The target was a HicB-like antitoxin domain from a toxin-antitoxin system. Its site spanned a set of strands, carrying both acidic and hydrophobic side chains, and a neighboring helical face.

Target sequence: MKFRVIIEMDEDGIFVAECPSLPGCISQGKTRAEALENIKDAAKGYLESLKKHNEPIPPSIYEETVEISA

Starting binder, a nanobody numbered sequentially along its chain: QVQLQESGGGLVQAGGSLRLSCAASERTFSDYAVGWFRQGPGKEREFAAAIIRRPRYTYYADSVKGRFTISRDNDKNTVYLQMNSLKPDDTAVYYCAAVPANKPRGLFFEGNYKYWGQGTQVTVSS

This is the structural model for those sequences.
Amino acid sequence: MKFRVIIEMDEDGIFVAECPSLPGCISQGKTRAEALENIKDAAKGYLESLKKHNEPIPPSIYEETVEISA
Amino acid sequence: QVQLQESGGGLVQAGGSLRLSCAASERTFSDYAVGWFRQGPGKEREFAAAIIRRPRYTYYADSVKGRFTISRDNDKNTVYLQMNSLKPDDTAVYYCAAVPANKPRGLFFEGNYKYWGQGTQVTVSS
């Protein structure tokens, strides 16, 4: 099962990772690699929580890139 | 090992405001995601709001969006819940909860939080 992850570094140099298709599924790490590992664990726990509460997994998010002349 | 203490609860008339505080015993509280949950009379405890780093990473239940604002002051090891336009349905015991921010496993689910405060009563009269 695959999920899109957004990772960005905040102003303190901490990497914050979140799954856009799983509201509230977010984690952080001191490095990009650490944040990526932590969001995997967070997503796993999120899916376990959905199952416990008999909630459906939200639909996937589609990602596209667009070119603009600016 | 993190001890959490809520304060700021009380009695308020509908339309009024209160600010709840969640103070932590640990200097590293900034490394925790913090959530507020509430339990009304005869109801199950429900998610209200959560914060992981700062205002950009804040989350709200639909029932409180636009009325409640969560924030944090890392220098004071404190998270705040500003509650405006209060309604009788907001009457509840409000709990703050924390989990290491690198292991939150979903901010909406109370079972994923490791440390909990004792709760503070908010009563909104009509």

Nothing was measured experimentally; all structures and binding effects were computational predictions.

## Step 1: A101E and F109L

Both mutations fell in the binder's CDR3. Ala101 had made backbone hydrogen bonds to target Ser27 and Gln28, while Phe109 rested on target Tyr46, Ser49 and Leu50. The pair was predicted to underperform the running best, which was still the starting design. No reliable pose emerged, and neither mutation could be blamed alone.

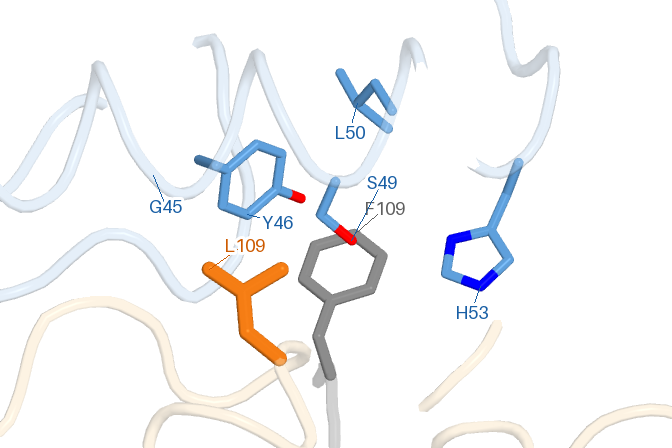
F109L near target Tyr46, Ser49 and Leu50, with the old side chain gray, the new one orange and target residues blue. In every panel, a dashed line is a polar contact in that particular model; the description keeps to bonds found in a majority of the models.

## Step 2: I52R and R56Q

In CDR2, Ile52 had lain against target Ile26 and Ser27, and Arg56 had formed a salt bridge with target Glu8. Predicted binding went down. The pose was uncertain, though placing a charge against hydrophobic Ile26 may have been costly.

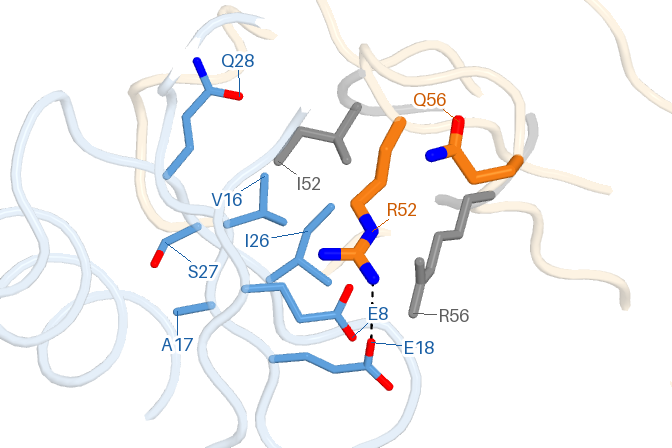
I52R and R56Q near target Glu8, Ile26 and Ser27.

## Step 3: R56H

Here only Arg56, the partner of target Glu8, changed. In silico, affinity was on par with the running best. The shorter histidine merely grazed Glu8, suggesting that the salt bridge contributed little.

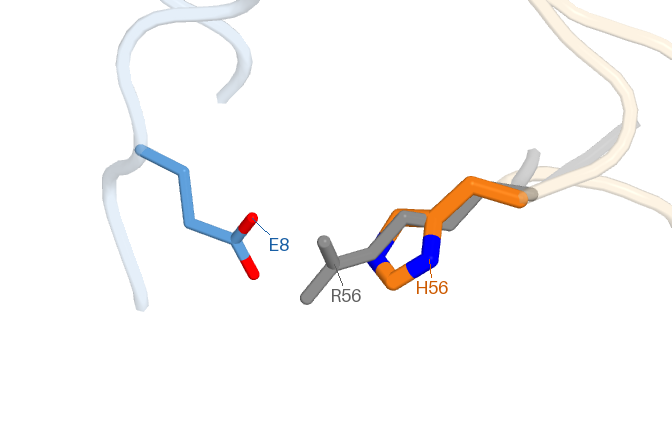
R56H beside target Glu8.

## Step 4: Y57A

Tyr57 in CDR2 had hydrogen-bonded to target Glu8 and covered Val16 and Ile26. Taken on its own, Y57A appeared to disfavor binding in the model. No dependable pose remained, plausibly because alanine supplied neither the hydroxyl nor the broad ring.

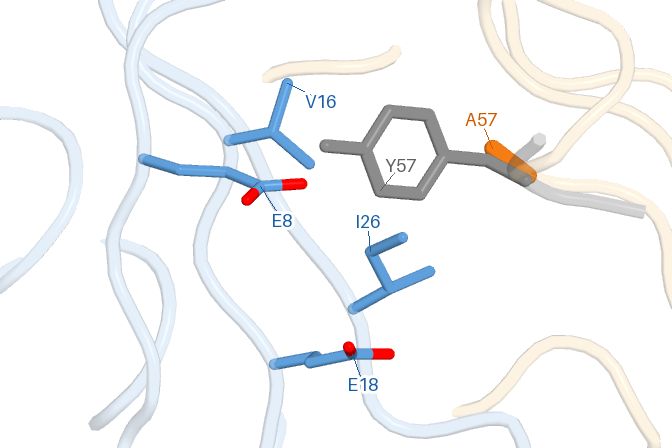
Y57A near target Glu8, Val16 and Ile26.

## Step 5: I52Q and Y59H

These CDR2 residues had shared target Ile26, with Ile52 also touching Ser27 and Tyr59 touching Gly24. The variant was predicted to underperform the running best. Its placement was unresolved, but two more polar side chains may have covered Ile26 poorly.

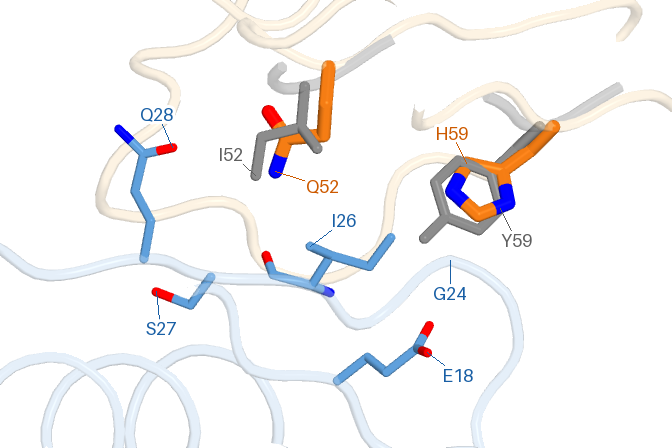
I52Q and Y59H near target Gly24, Ile26 and Ser27.

## Step 6: R53Y and L107T

Arg53 in CDR2 had bridged to target Asp10 and Asp12 and touched Ile14 and Val16. Leu107 in CDR3 had made a backbone hydrogen bond with target Gly24 and leaned on Ile26. Computed binding fell. Without a trustworthy pose, lost charge pairing and reduced hydrophobic contact were both possible causes.

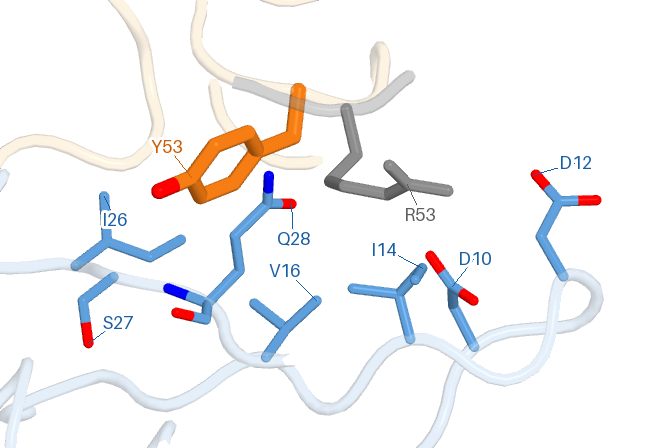
R53Y near target Asp10, Asp12, Ile14 and Val16.

## Step 7: D31N and R54I

Asp31 in CDR1 had only brushed target Gln28, while Arg54 in CDR2 had touched Asp10 and paired with Glu11. Modelled affinity matched the running best. Asn31 stayed marginal, Ile54 found no stable partner, and the binder's Tyr59 left target Ile26. The Glu11 salt bridge therefore seemed dispensable.

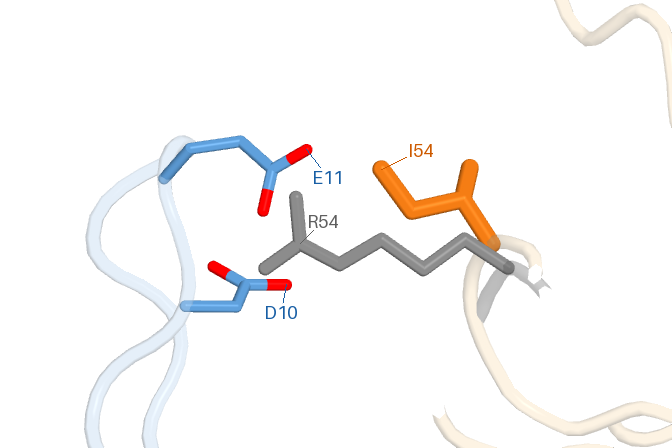
R54I near target Asp10 and Glu11.

## Step 8: D31E and R54S

The same residues changed again: Asp31, at the edge of target Gln28, and Arg54, against Asp10 and Glu11. Together, the mutations appeared binding-neutral in the prediction. Glu31 made no lasting contact, while Ser54 touched Asp10 and hydrogen-bonded to Glu11. Again, position 54 seemed not to need a charge.

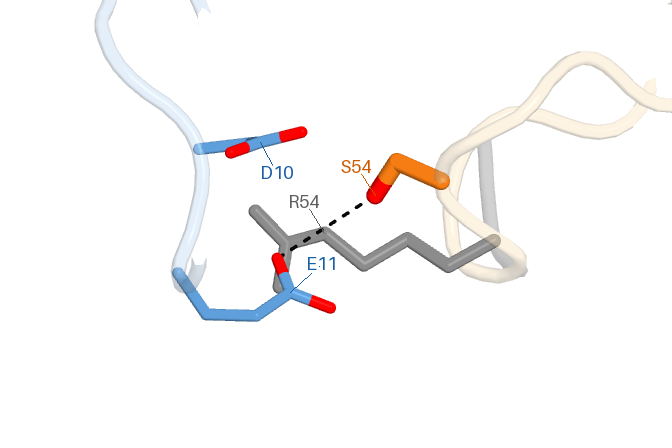
R54S beside target Asp10 and Glu11.

## Step 9: A101R

The binder's Ala101 had sat against target Gln28, pairing backbone to backbone. The arginine variant was predicted to underperform the running best. It gave no credible pose; such a close approach may have left little room for a long side chain.

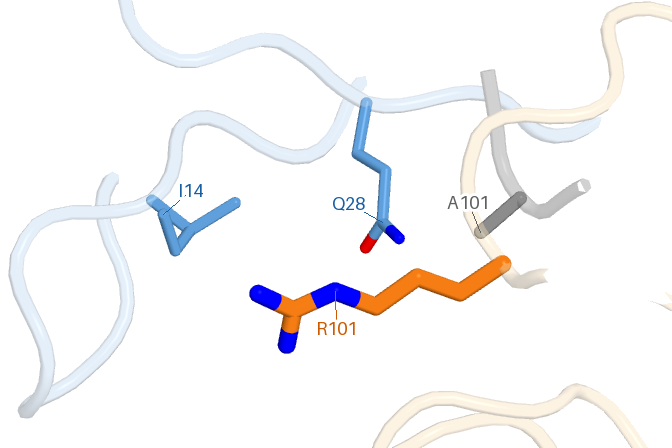
A101R near target Ile14 and Gln28.

## Step 10: F109R

The binder's Phe109 had covered target Tyr46, Ser49 and Leu50. Predicted binding stayed put. Arg109 hydrogen-bonded to Ser49, lay against His53 and formed a salt bridge with Glu55, while the binder's Asn112 lost its bond to Ser49. The new polar contacts apparently offset the lost aromatic packing.

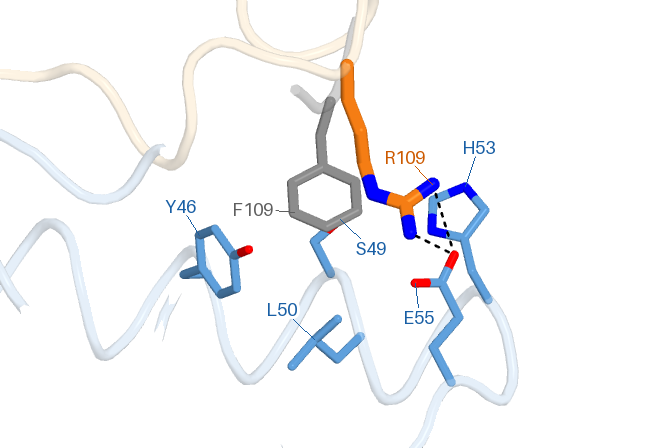
F109R among target Tyr46, Ser49, His53 and Glu55.

## Step 11: A101P

This mutation replaced Ala101, whose backbone had bonded to target Ser27 and Gln28. In silico, affinity declined relative to the running best, and the pose was indeterminate. Proline lacks an amide hydrogen and restricts the backbone. With glutamate and arginine also faring poorly, the position seemed to suit a small residue with an ordinary backbone.

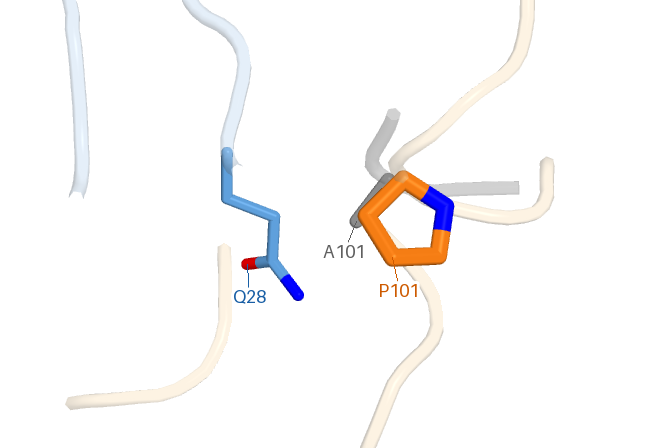
A101P beside target Gln28.

## Step 12: R53D and R56F

The binder's Arg53 had paired with target Asp10 and Asp12, and Arg56 with Glu8. Jointly, the mutations appeared to disfavor binding in the model, and no convincing pose formed. Since Arg56 had been replaceable by histidine, repulsion between Asp53 and the target's aspartates was the likelier cause, though it was not isolated.

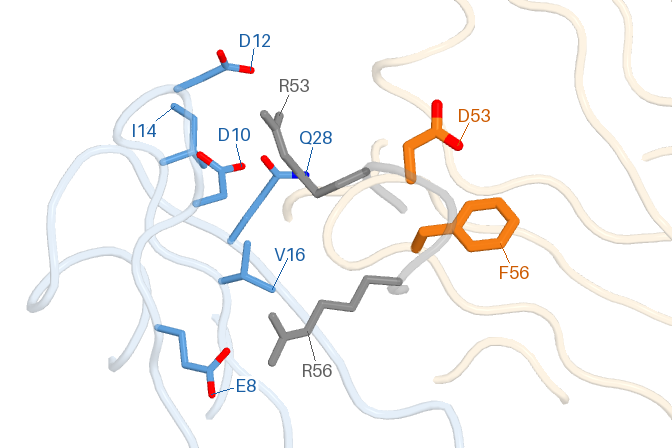
R53D and R56F near target Glu8, Asp10 and Asp12.

## Step 13: I52F and F108N

The binder's Ile52 had contacted target Ile26 and Ser27, and Phe108 in CDR3 had rested on Pro23 and Gly24. The variant was predicted to outperform the running best by a wide margin, and both mutations were carried forward. Phe52 spanned target Val16, Ile26 and Gln28, while Asn108 touched and hydrogen-bonded to Tyr46. The binder's Arg53 gave up Asp12 and Val16 and reached Gln28. Broader strand coverage, the new helix contact or both could have explained the gain.

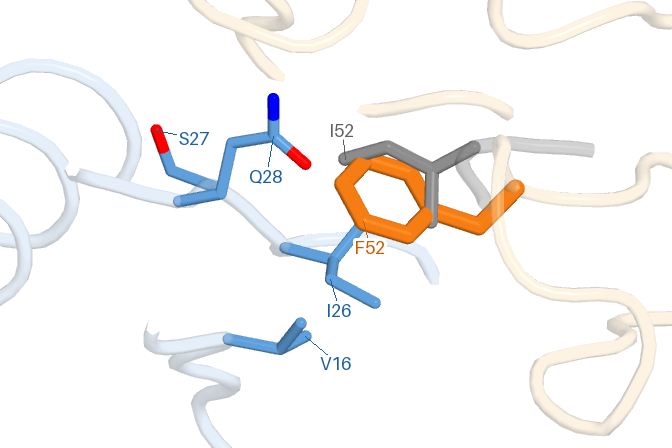
I52F against target Val16, Ile26, Ser27 and Gln28.

## Step 14: R54V

In the new running best, the binder's Arg54 had formed salt bridges with target Asp10, Glu11 and Asp12. Predicted binding went up, and the mutation was kept. Val54 touched only Asp10, and the binder's Arg53 and Arg105 also shed contacts. The contacts did not explain the gain, especially as isoleucine and serine had appeared neutral in earlier pairs.

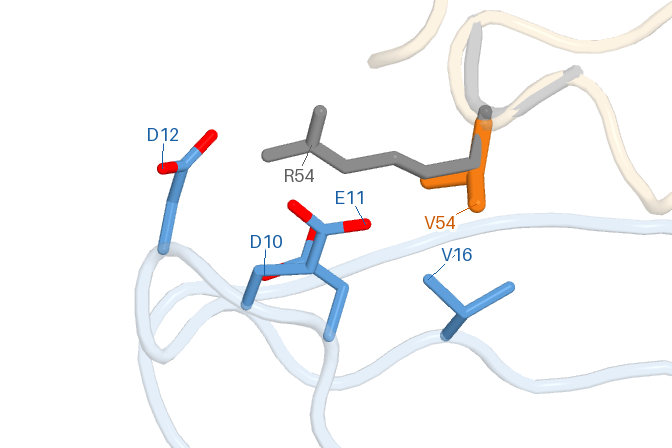
R54V near target Asp10, Glu11 and Asp12.

## Step 15: P104L and F109L

In CDR3, Pro104 had lightly touched target Ile26, Ser27 and Ala42, and Phe109 had covered Tyr46, Ser49 and Leu50. Modelled affinity declined sharply relative to the running best. Leu104 met Ile26, but Leu109 retained only Tyr46, and the binder's Tyr59 lost a hydrogen bond to target Glu18. A looser loop, thinner helix coverage or both may have been responsible.

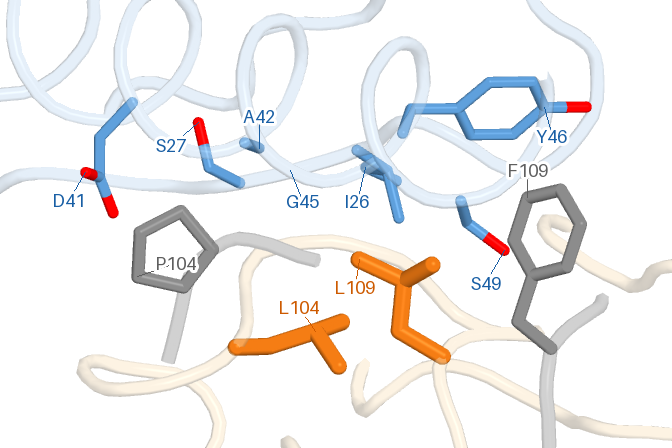
P104L and F109L near target Ile26, Ser27, Tyr46 and Ser49.

## Step 16: F52L and F109L

The binder's Phe52 had spanned target Val16, Ile26 and Gln28, and Phe109 had lain on Tyr46, Ser49 and Leu50. Together, the leucines appeared to strongly disfavor binding in the prediction, and the pose shifted. Leu52 lost Ile26, while Leu109 moved to target Ala42 and Gly45. Leucine was probably too small to replace one or both rings.

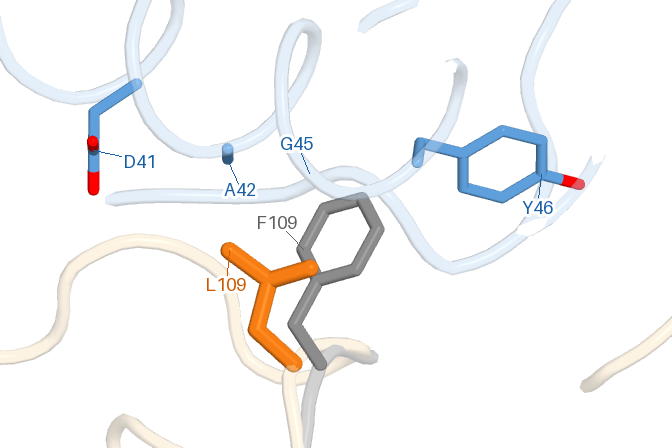
F109L near target Ala42, Gly45 and Tyr46, with the old binder laid onto the new pose.

## Step 17: F52Y and N112G

The binder's Phe52 had contacted target Val16, Ile26 and Gln28, whereas Asn112 in CDR3 no longer had a steady partner. The variant was predicted to far outperform the running best, and both mutations were retained. Tyr52 kept the ring's contacts and added hydrogen bonds to target Gln28 and to the backbone of Ser27 and Gln28. The hydroxyl was an attractive explanation, although Gly112, which made no stable target contact, could have helped by altering the loop.

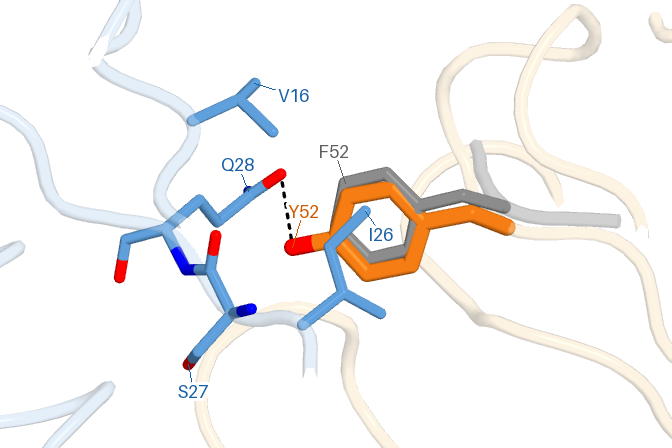
F52Y against target Val16, Ile26, Ser27 and Gln28.

## Step 18: P104F

The binder's Pro104 had rested on target Ser27. Computed binding dropped steeply. Phe104 lay on Ile26 instead, and the binder's Tyr52 lost both hydrogen bonds to the target backbone; new bonds from Tyr59 and Asn108 evidently did not compensate. As with leucine here, a bulkier, less constrained residue may have disturbed the fit along the strand.

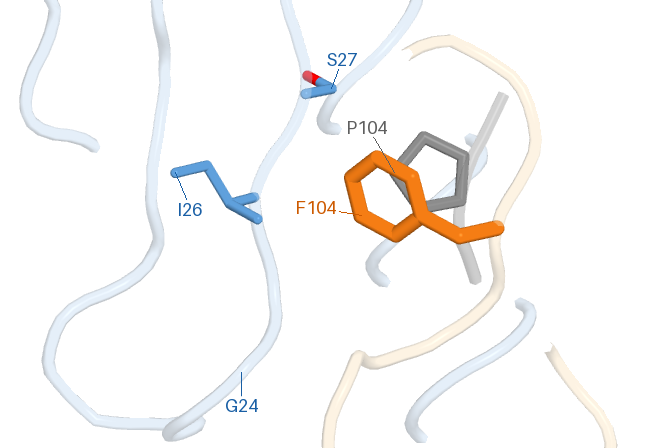
P104F near target Gly24, Ile26 and Ser27.

## The resulting design

The overall best came from step 17 and carried I52Y, R54V, F108N and N112G. Its modelled interface was confident, and it was predicted to bind far better than the start.

Final sequence: QVQLQESGGGLVQAGGSLRLSCAASERTFSDYAVGWFRQGPGKEREFAAAIYRVPRYTYYADSVKGRFTISRDNDKNTVYLQMNSLKPDDTAVYYCAAVPANKPRGLNFEGGYKYWGQGTQVTVSS

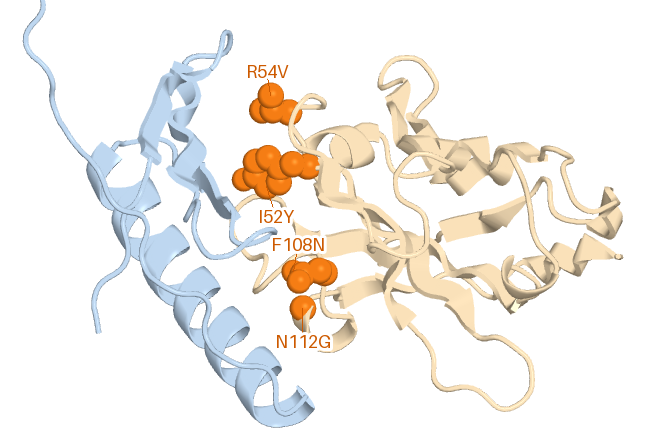
The final complex, with the target pale blue, the binder pale orange and side chains differing from the start as orange spheres.

## What the predictions favored

On the target's strands, the predictions favored aromatic cover of Val16 and Ile26 with hydrogen bonds alongside, supplied by binder Tyr52 and Tyr57. Close to target Ser27 and Gln28, they favored a small alanine at binder position 101 and proline at 104. Arg53 seemed worth keeping opposite target Asp10, although it was only replaced in pairs. The salt bridges from binder positions 54 and 56 appeared expendable, and valine was preferred at 54.

On the helical face, the best design placed Asn108 against target Tyr46 and a long side chain at 109, where phenylalanine and arginine performed alike on the starting design. Binder Arg105 paired with target Asp41 and Glu48 but was never varied.

The predictions argued against bulk at binder position 104, bulk or proline at 101, and removing the ring at 57. Less certainly, because the mutations came in pairs, they disfavored an acid at 53, arginine, glutamine or leucine at 52, and leucine at 109.